User: The target is the anti-sigma factor antagonist from Amycolatopsis.

Target sequence: MTPQPPVPHPGSLSLSTHWPEPDVVVLSVAGDLDMLTSPQLSESLQKLLERSPRRIVVDLTKVDFLGSAGLAALVTAHERVESRESLRIVASARETQRAFQMTGLDELLALYPTAEAALADG

Starting nanobody: QVQLQESGGGLVQAGGSLRLSCAASGSVSRLNPMGWYRQAPGKQREFVAISSSRLTKYAGSVKGRFTISRDNAKNTVYLQMNSLEPEDTAVYYCNVWKEVAQYWGQGTQVTVSA

A model of the two together, with the target as the first chain:
């Protein structure tokens, strides 16, 4: 497992991975998820899914803006996992939670208030 | 690359029923969730229903009255709307979630008279 440092730039997205267990990965997302940046998230999720981890946790705690393109990337990844619980999304900020609520995705996707909750067994 | 066409809207009395259809063209499969949203004049667009490969969900205001269904052979999603109320009056939009985008239809008007 090779962690990658975030790469900052103006109006950008930073992605990093951490493997707390050999088959559990946390993808930490920082910055903006808009039409220009969300393809990076989608590509990262695709690569993680190809390794067939038992669990992917997408941590949105440091996301400043979550647009429709970012939501679509998460929906696309959701359709590729074995079970709803295999893709866990950390949405702690109110603005982030509202984006899921306005689209109805808060019922479809497995949302957790903290990374600790998303990593808990069960 | 994806085009959506809604149909089936119209004028109906309260208590009546309508069935909306949304046909998708282009590269869409059963693994692309499709949904229904609506917008009344002067209000923001709101969620109505969504169908994914694993489950369906409804807004609380329409649960028990509306049913989303899908015909994958025709790439078409339906919204059966029963027990319609004047508050259901809106333009109804279909969408599909694909890759990093949402694609939207042009909408179909539903008007429920008292």
């Amino acid at each position: 497992m090779t962690p990658q440092p975030p790469v900052p730039h103006p109006g950008s997205l930073s992605l990093s991975t951490h493997w707390p267990e050999p088959d559990v990965v946390v993808l930490s997302v920082a910055g903006d998820l808009d039409m220009l940046t969300s393809p990076q998230l989608s590509e990262s999720l695709q690569k993680l899914l190809e390794r067939s981890p038992r669990r992917i946790v997408v941590d949105l705690t440091k996301v400043d803006f979550l647009g429709s393109a970012g939501l679509a990337a998460l929906v696309t990844a959701h359709e590729r996992v074995e079970s709803r619980e295999s893709l866990r999304i950390v949405a702690s900020a109110r603005e982030t939670q509202r984006a899921f609520q306005m689209t109805g995705l808060d019922e479809l996707l497995a949302l957790y208030p903290t990374a600790e909750a998303a990593l808990a067994d069960g | 690359q994806v085009q959506l066409q809604e149909s089936g809207g119209g004028l109906v009395q309260a208590g009546g029923s309508l069935r909306l259809s949304c046909a998708a063209s282009g590269s869409v499969s059963r693994l692309n969730p499709m949904g229904w949203y609506r917008q009344a004049p002067g209000k923001q667009r709101e969620f109505v229903a969504i169908s994914s490969s694993r489950l369906t969900k409804y807004a609380g205001s329409v649960k028990g009255r509306f049913t989303i269904s899908r015909d994958n052979a025709k790439n078409t999603v339906y919204l059966q709307m029963n027990s319609l109320e004047p508050e259901d009056t809106a333009v109804y939009y279909c969408n599909v979630w694909k890759e990093v985008a949402q694609y939207w239809g042009q909408g179909t008007q539903v008007t429920v008279s008292a």

Advisor: All structures and binding effects here are computational predictions, not experimental measurements.

User: Numbering each chain sequentially, what does W97V+E99V do?

Advisor: In the binder's CDR3, Trp97 rests against target Leu71, Ala72, Val75, Thr103 and Leu105, while the Glu99 backbone hydrogen-bonds to target Ala73 and Thr76. The design ranks far worse than the start, and no reliable complex emerges. Valine probably cannot cover the largely hydrophobic patch under the tryptophan, though either substitution could be responsible.

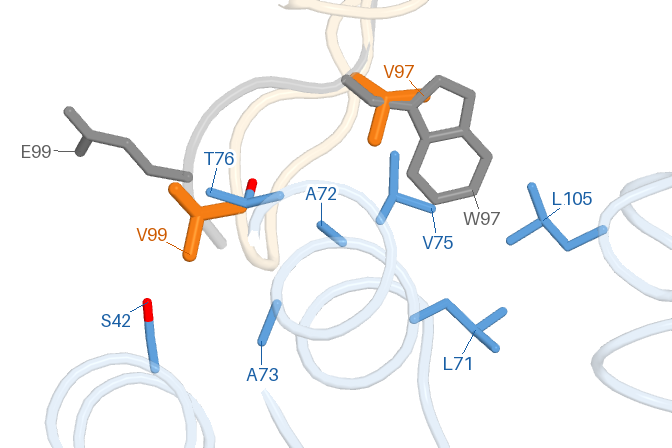
W97V+E99V overlaid on the earlier pose, with old side chains gray, new ones orange and target residues, including Leu71, Val75 and Thr76, blue. Here and below, any dashes link polar atoms that lie close in one sampled model; some don't hold up in repeat predictions, and the text doesn't count them.

User: What about R54E?

Advisor: Arg54, in the binder's CDR2, lies against target His78 and hydrogen-bonds to the backbone of target Val81. Predicted binding is greatly reduced, and the binder's placement becomes uncertain. The new negative charge may be repelled by target Glu79 and Glu82.

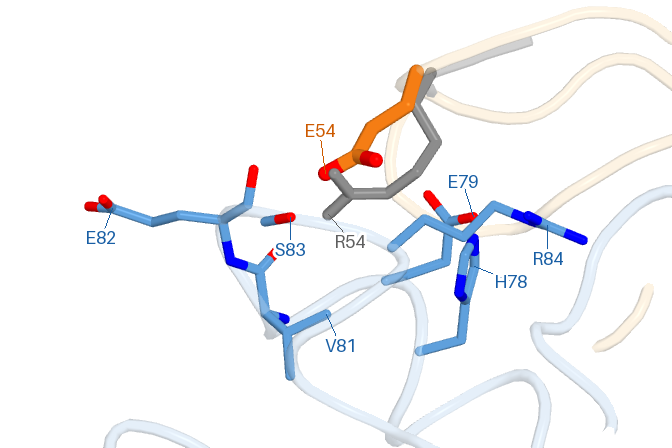
R54E near target His78, Glu79, Val81 and Glu82.

User: And R54N?

Advisor: This replaces the same arginine beside target His78 and Val81. The design ranks worse. Asn54 makes no lasting contact, and binder Glu99 loses its backbone bond to target Ala73. Asparagine seems too short and polar to replace the arginine's long stem.

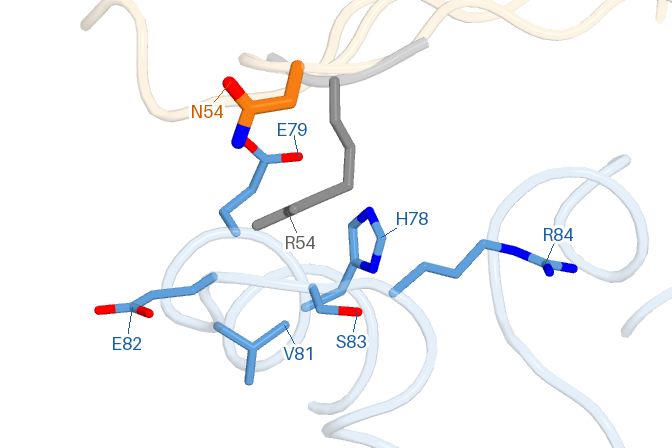
R54N near target His78 and Val81.

User: How does L55Y fare?

Advisor: Binder Leu55, also in CDR2, sits against target Leu108. The substitution is predicted to be deleterious. Tyrosine keeps that contact and adds target Arg84, but its bulky ring may be hard to accommodate.

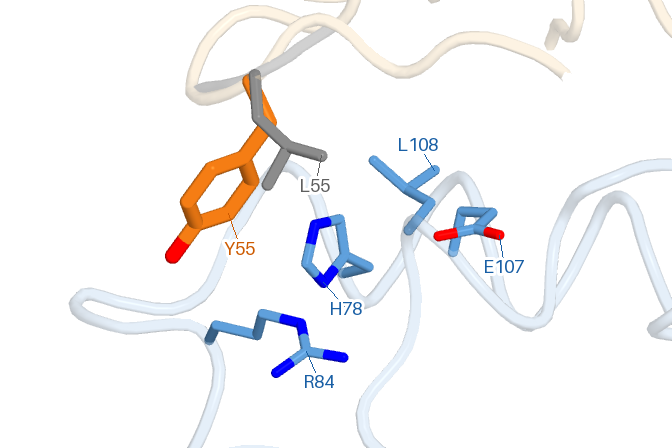
L55Y with target Arg84 and Leu108.

User: What happens with V100F?

Advisor: Val100 in the binder's CDR3 nestles against target Ser38, Pro39 and Ala73. Predicted binding is reduced. Phenylalanine meets target Pro39, Ser42 and Ala69, and the backbone bond between binder Glu99 and target Ala73 disappears. The ring probably outgrows the space that valine fills.

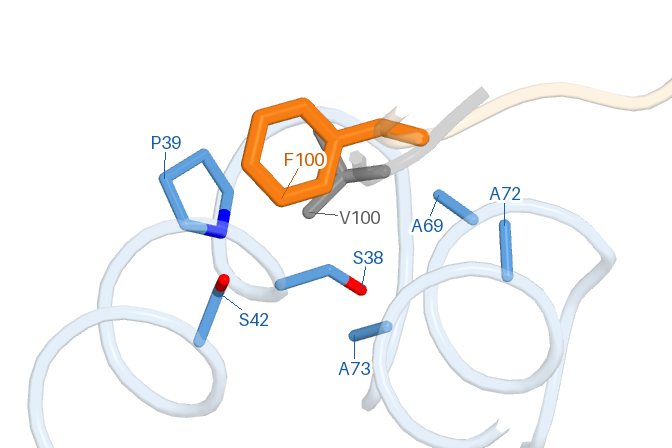
V100F among target Ser38, Pro39, Ser42, Ala69 and Ala73.

User: And S53N?

Advisor: Ser53 in the binder's CDR2 hydrogen-bonds to target Glu79 through both backbone and side chain. This design ranks worse. Asparagine keeps only the backbone bond, a loss that apparently outweighs binder Arg54's new packing against target Val81 and Glu82.

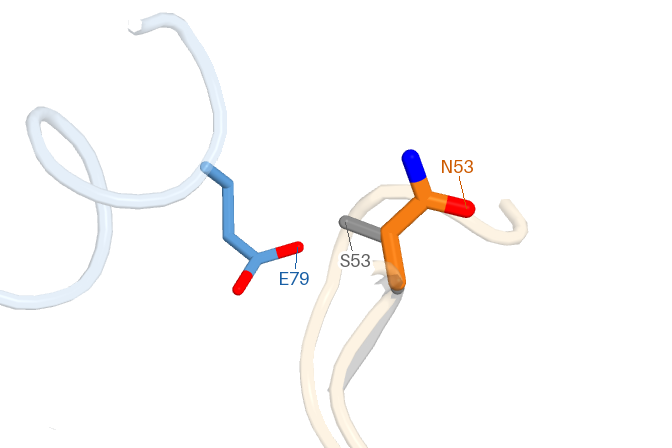
S53N beside target Glu79.

User: What does I50F+E99I do?

Advisor: Ile50 in the binder's CDR2 grazes target Leu105 and Leu108, and binder Glu99 bonds through its backbone to target Ala73 and Thr76. The pair is predicted to be strongly deleterious, with no dependable binding geometry. Crowding by the ring or a disturbed CDR3 backbone is plausible, but this design cannot separate them.

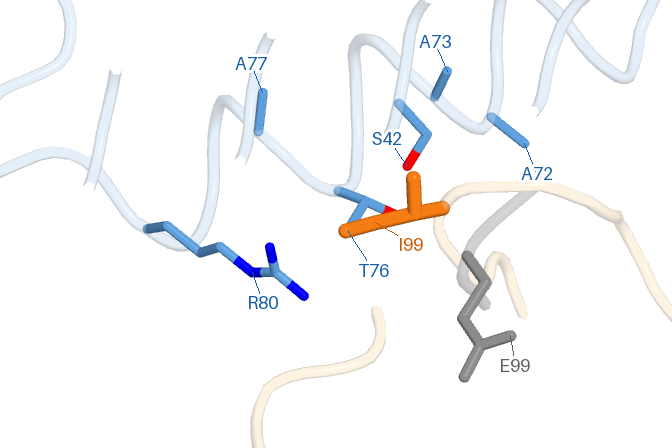
E99I overlaid on the earlier pose, near target Ala73, Thr76 and Arg80.

User: How about S53T?

Advisor: Binder Ser53 holds target Glu79 by backbone and hydroxyl. With threonine, predicted binding is reduced. Both hydrogen bonds persist, so the contacts do not explain the decline.

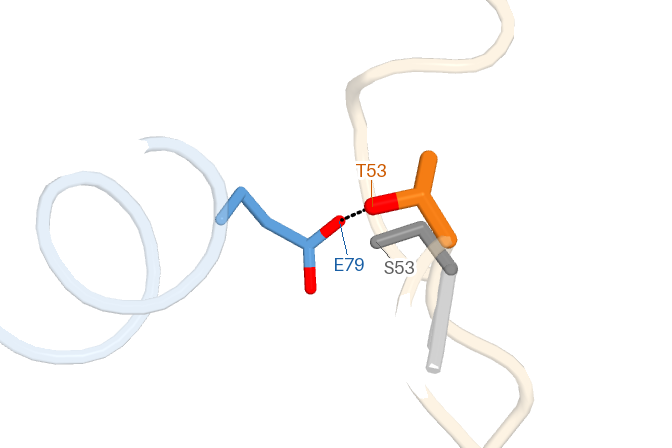
S53T beside target Glu79.

User: And R54M?

Advisor: Binder Arg54 leans on target His78 and bonds to the target's Val81 backbone. The design ranks better and becomes the running best. Methionine packs against target His78, Val81 and Ser83. Nearby, binder Ile50 engages target Leu108, binder Ser52 hydrogen-bonds to target His78, and binder Leu55 reaches target Arg84, although binder Glu99 loses its bond to target Ala73. Taken with glutamate and asparagine, this suggests that the site favors a long, flexible, nonpolar chain and needs no positive charge.

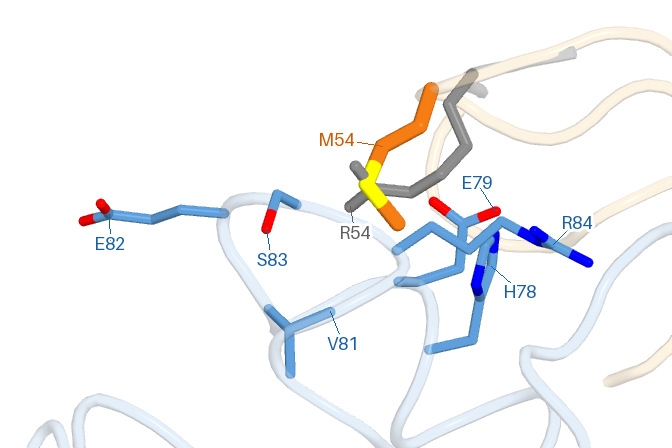
R54M with target His78, Val81 and Ser83.

User: With R54M carried forward, what does A101S do?

Advisor: Ala101 in the binder's CDR3 only brushes target Ala72. Predicted binding is essentially unchanged, so alanine stays. Serine makes the same faint contact, and its hydroxyl apparently finds no partner.

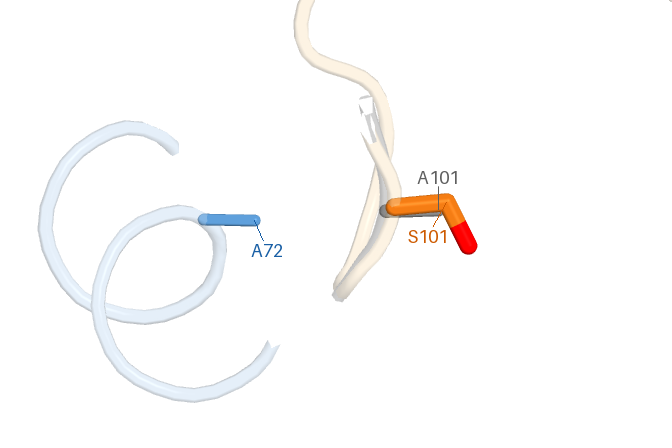
A101S beside target Ala72.

User: What about P33N+M54L?

Advisor: Pro33 in the binder's CDR1 rests on target Val75 and Glu79, and binder Met54 on target His78, Val81 and Ser83. The design ranks far worse than the running best and cannot be placed reliably. Losing proline may loosen CDR1, or branched leucine may fit less well than methionine; neither effect is isolated.

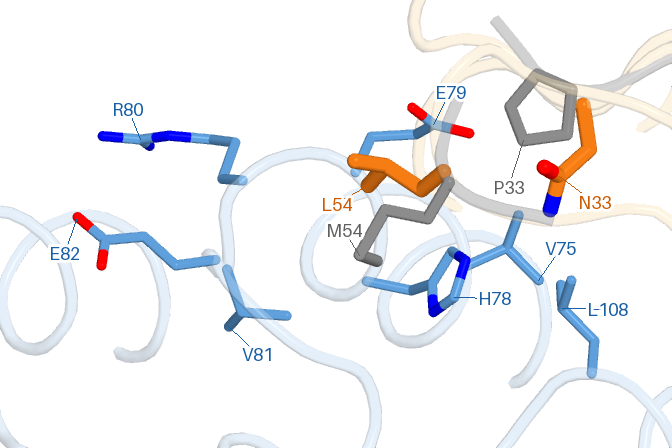
P33N+M54L overlaid on the earlier pose, near target Val75, His78, Glu79 and Val81.

User: How does L31N+Q102I fare?

Advisor: Both binder residues are peripheral: Leu31 in CDR1 skims target Glu79, and Gln102 in CDR3 skims target Ser68. Predicted binding is improved, and both substitutions join the running best. Asn31 remains marginal, whereas Ile102 settles against target Ser68; binder Trp97 loses contact with target Thr103. The new packing may explain the gain, but neither substitution is tested alone.

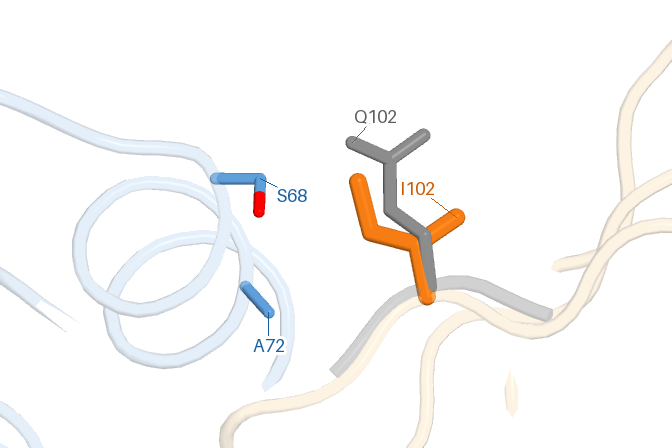
Q102I with target Ser68 and Ala72.

User: And P33D?

Advisor: Binder Pro33 sits against the target helix at Val75 and Glu79. Aspartate is predicted to be strongly deleterious, leaving no trustworthy model of the complex. It removes a rigid nonpolar ring and probably puts a negative charge beside the target's glutamate.

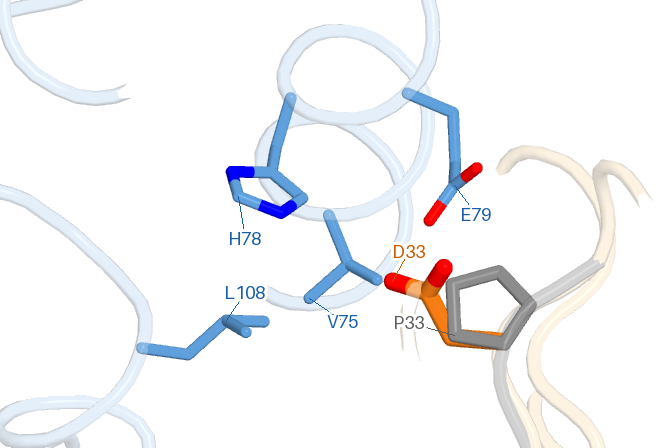
P33D overlaid on the earlier pose, near target Val75 and Glu79.

User: What happens with L55S?

Advisor: Binder Leu55 now contacts target Arg84 and Leu108. The substitution is predicted to be beneficial and is carried forward. Serine hardly reaches target Leu108, which binder Lys57 now packs against in place of binder Ile50. Binder Ser52 loses its bond to target His78, and binder Met54 its contact with target Val81. These mostly lost contacts do not explain the gain, though the tyrosine result also suggests that less bulk suits this position.

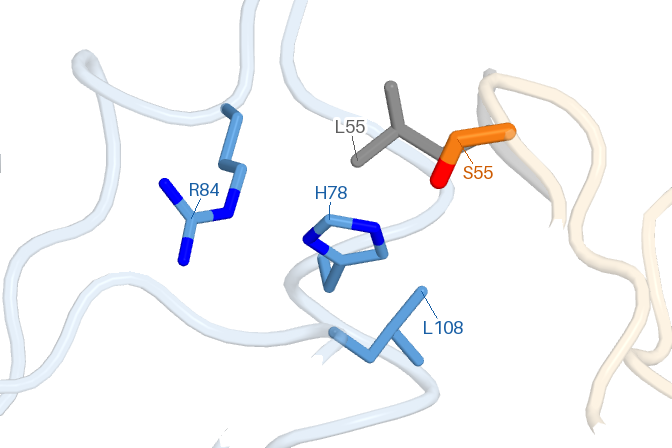
L55S near target His78, Arg84 and Leu108.

User: What does I50F do alone?

Advisor: Binder Ile50 lightly touches target Leu105 and Leu108. Predicted binding is sharply reduced. Phenylalanine presses on target Leu108 while binder Lys57 loses that contact, and binder Glu99 regains its backbone bond to target Ala73. The ring may crowd the interface, which could also contribute to the I50F+E99I result.

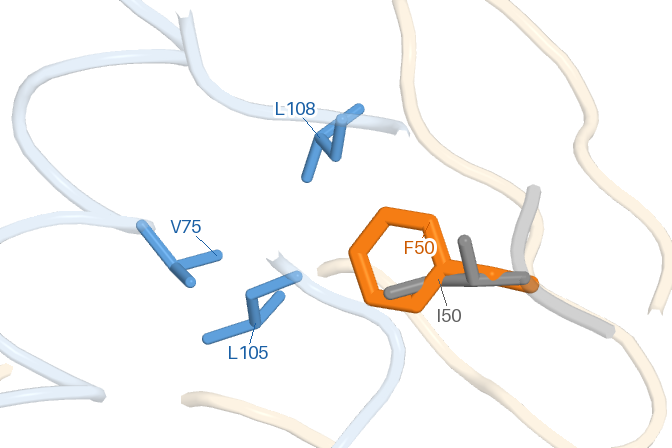
I50F with target Val75, Leu105 and Leu108.

User: And A101S on the current running best?

Advisor: Binder Ala101 still just grazes target Ala72. The substitution is again predicted to be neutral and is not kept. Serine stays equally peripheral, probably too little engaged to matter.

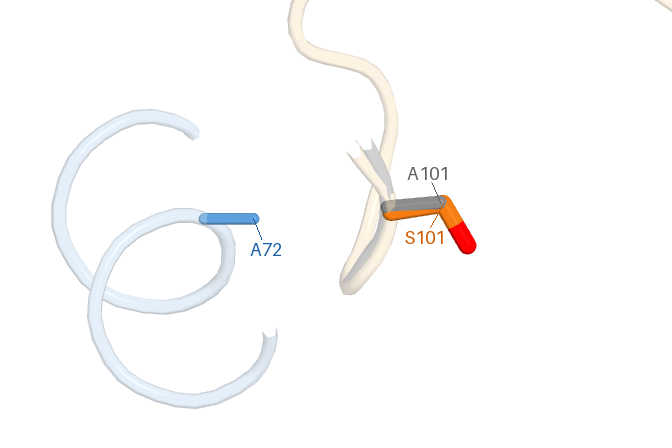
A101S next to target Ala72.

User: How about S55Q+V100S?

Advisor: Binder Ser55 brushes target Leu108, and binder Val100 fits against target Ser38, Pro39 and Ala73. This design ranks far worse. Glutamine packs against target Leu108 and bonds to its backbone, while Ser100 keeps target Ser38 and Pro39 but loses Ala73. Binder Ser52 and Glu99 gain hydrogen bonds to target Glu79 and Ala73, respectively. Renewed bulk at position 55, lost nonpolar packing at 100, or both may outweigh the added bonds.

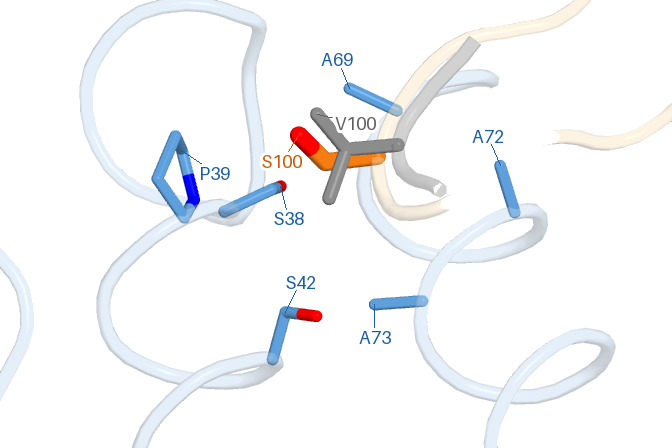
V100S with target Ser38, Pro39 and Ala73.

User: What does Y58S do?

Advisor: Tyr58 in the binder's CDR2 has only glancing contact with target Glu107. The design ranks about the same, so tyrosine stays. Serine is similarly marginal, suggesting that the ring adds little to the interface.

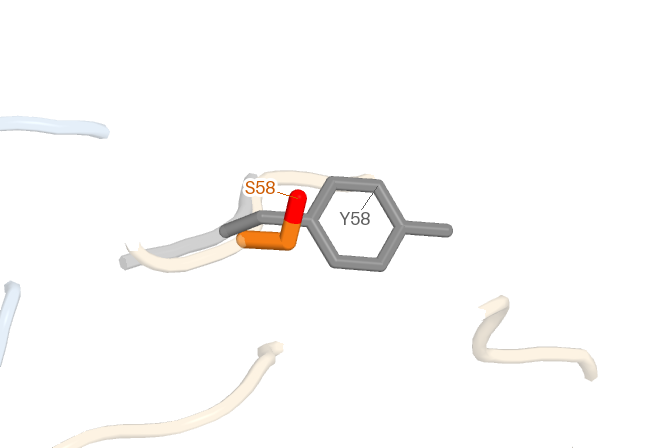
Y58S, with no target residue close enough to be drawn.

User: And N31A?

Advisor: Binder Asn31 scarcely meets target Glu79. Predicted binding is about unchanged, and asparagine is retained. Alanine makes the same slight contact, so the amide appears dispensable.

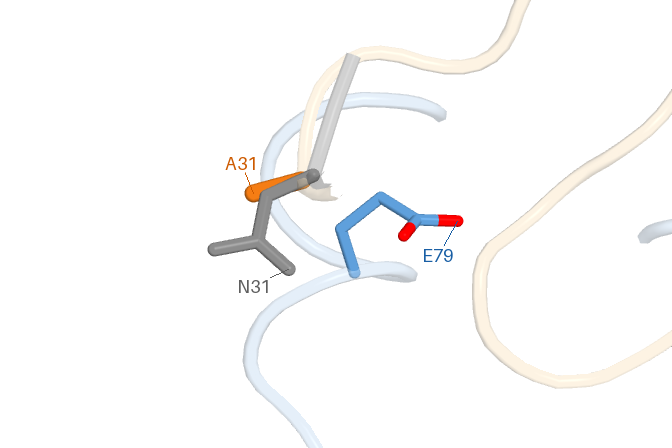
N31A beside target Glu79.

User: Which design is best overall?

Advisor: The one carrying L31N+R54M+L55S+Q102I, which ranks far better than the start and has a confidently predicted interface.

Its sequence: QVQLQESGGGLVQAGGSLRLSCAASGSVSRNNPMGWYRQAPGKQREFVAISSSMSTKYAGSVKGRFTISRDNAKNTVYLQMNSLEPEDTAVYYCNVWKEVAIYWGQGTQVTVSA

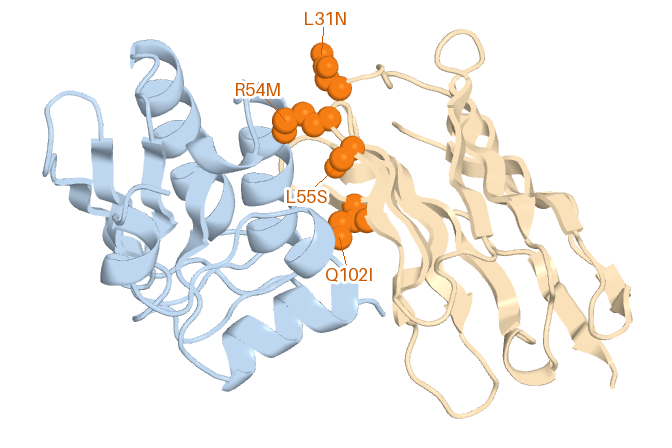
The final complex, with the target pale blue, the binder pale orange and the side chains that differ from the start as orange spheres.

User: What does this target want from a binder?

Advisor: The predictions favor nonpolar packing along the target's helices. In the binder's CDR3, that means a large aromatic Trp97 on target Leu71, Ala72, Val75 and Leu105, a compact Val100 on target Ser38, Pro39 and Ala73, and possibly Ile102 on target Ser68, with the binder's Glu99 backbone bonded to target Thr76. Positions 97, 99 and 102 change only in pairs, so their individual needs are less certain.

In the other loops, they favor rigid Pro33 on target Val75 and Glu79, small Ser53 hydrogen-bonded to target Glu79, flexible Met54 on target His78 and Ser83, and a small Ser55, with binder Lys57 against target Glu107 and Leu108. The binder's framework Tyr37 bonds to the backbone of target Thr103, and its Phe47 covers target Thr103 and Gly104, though neither is varied. Binder positions 31, 58 and 101 tolerate the small residues tried.

The predictions argue against acidic residues at binder positions 33 and 54, aromatic rings at 50, 55 and 100, and even conservative replacements of Ser53. They appear to reward a side chain that fits its space more than one that simply adds contacts.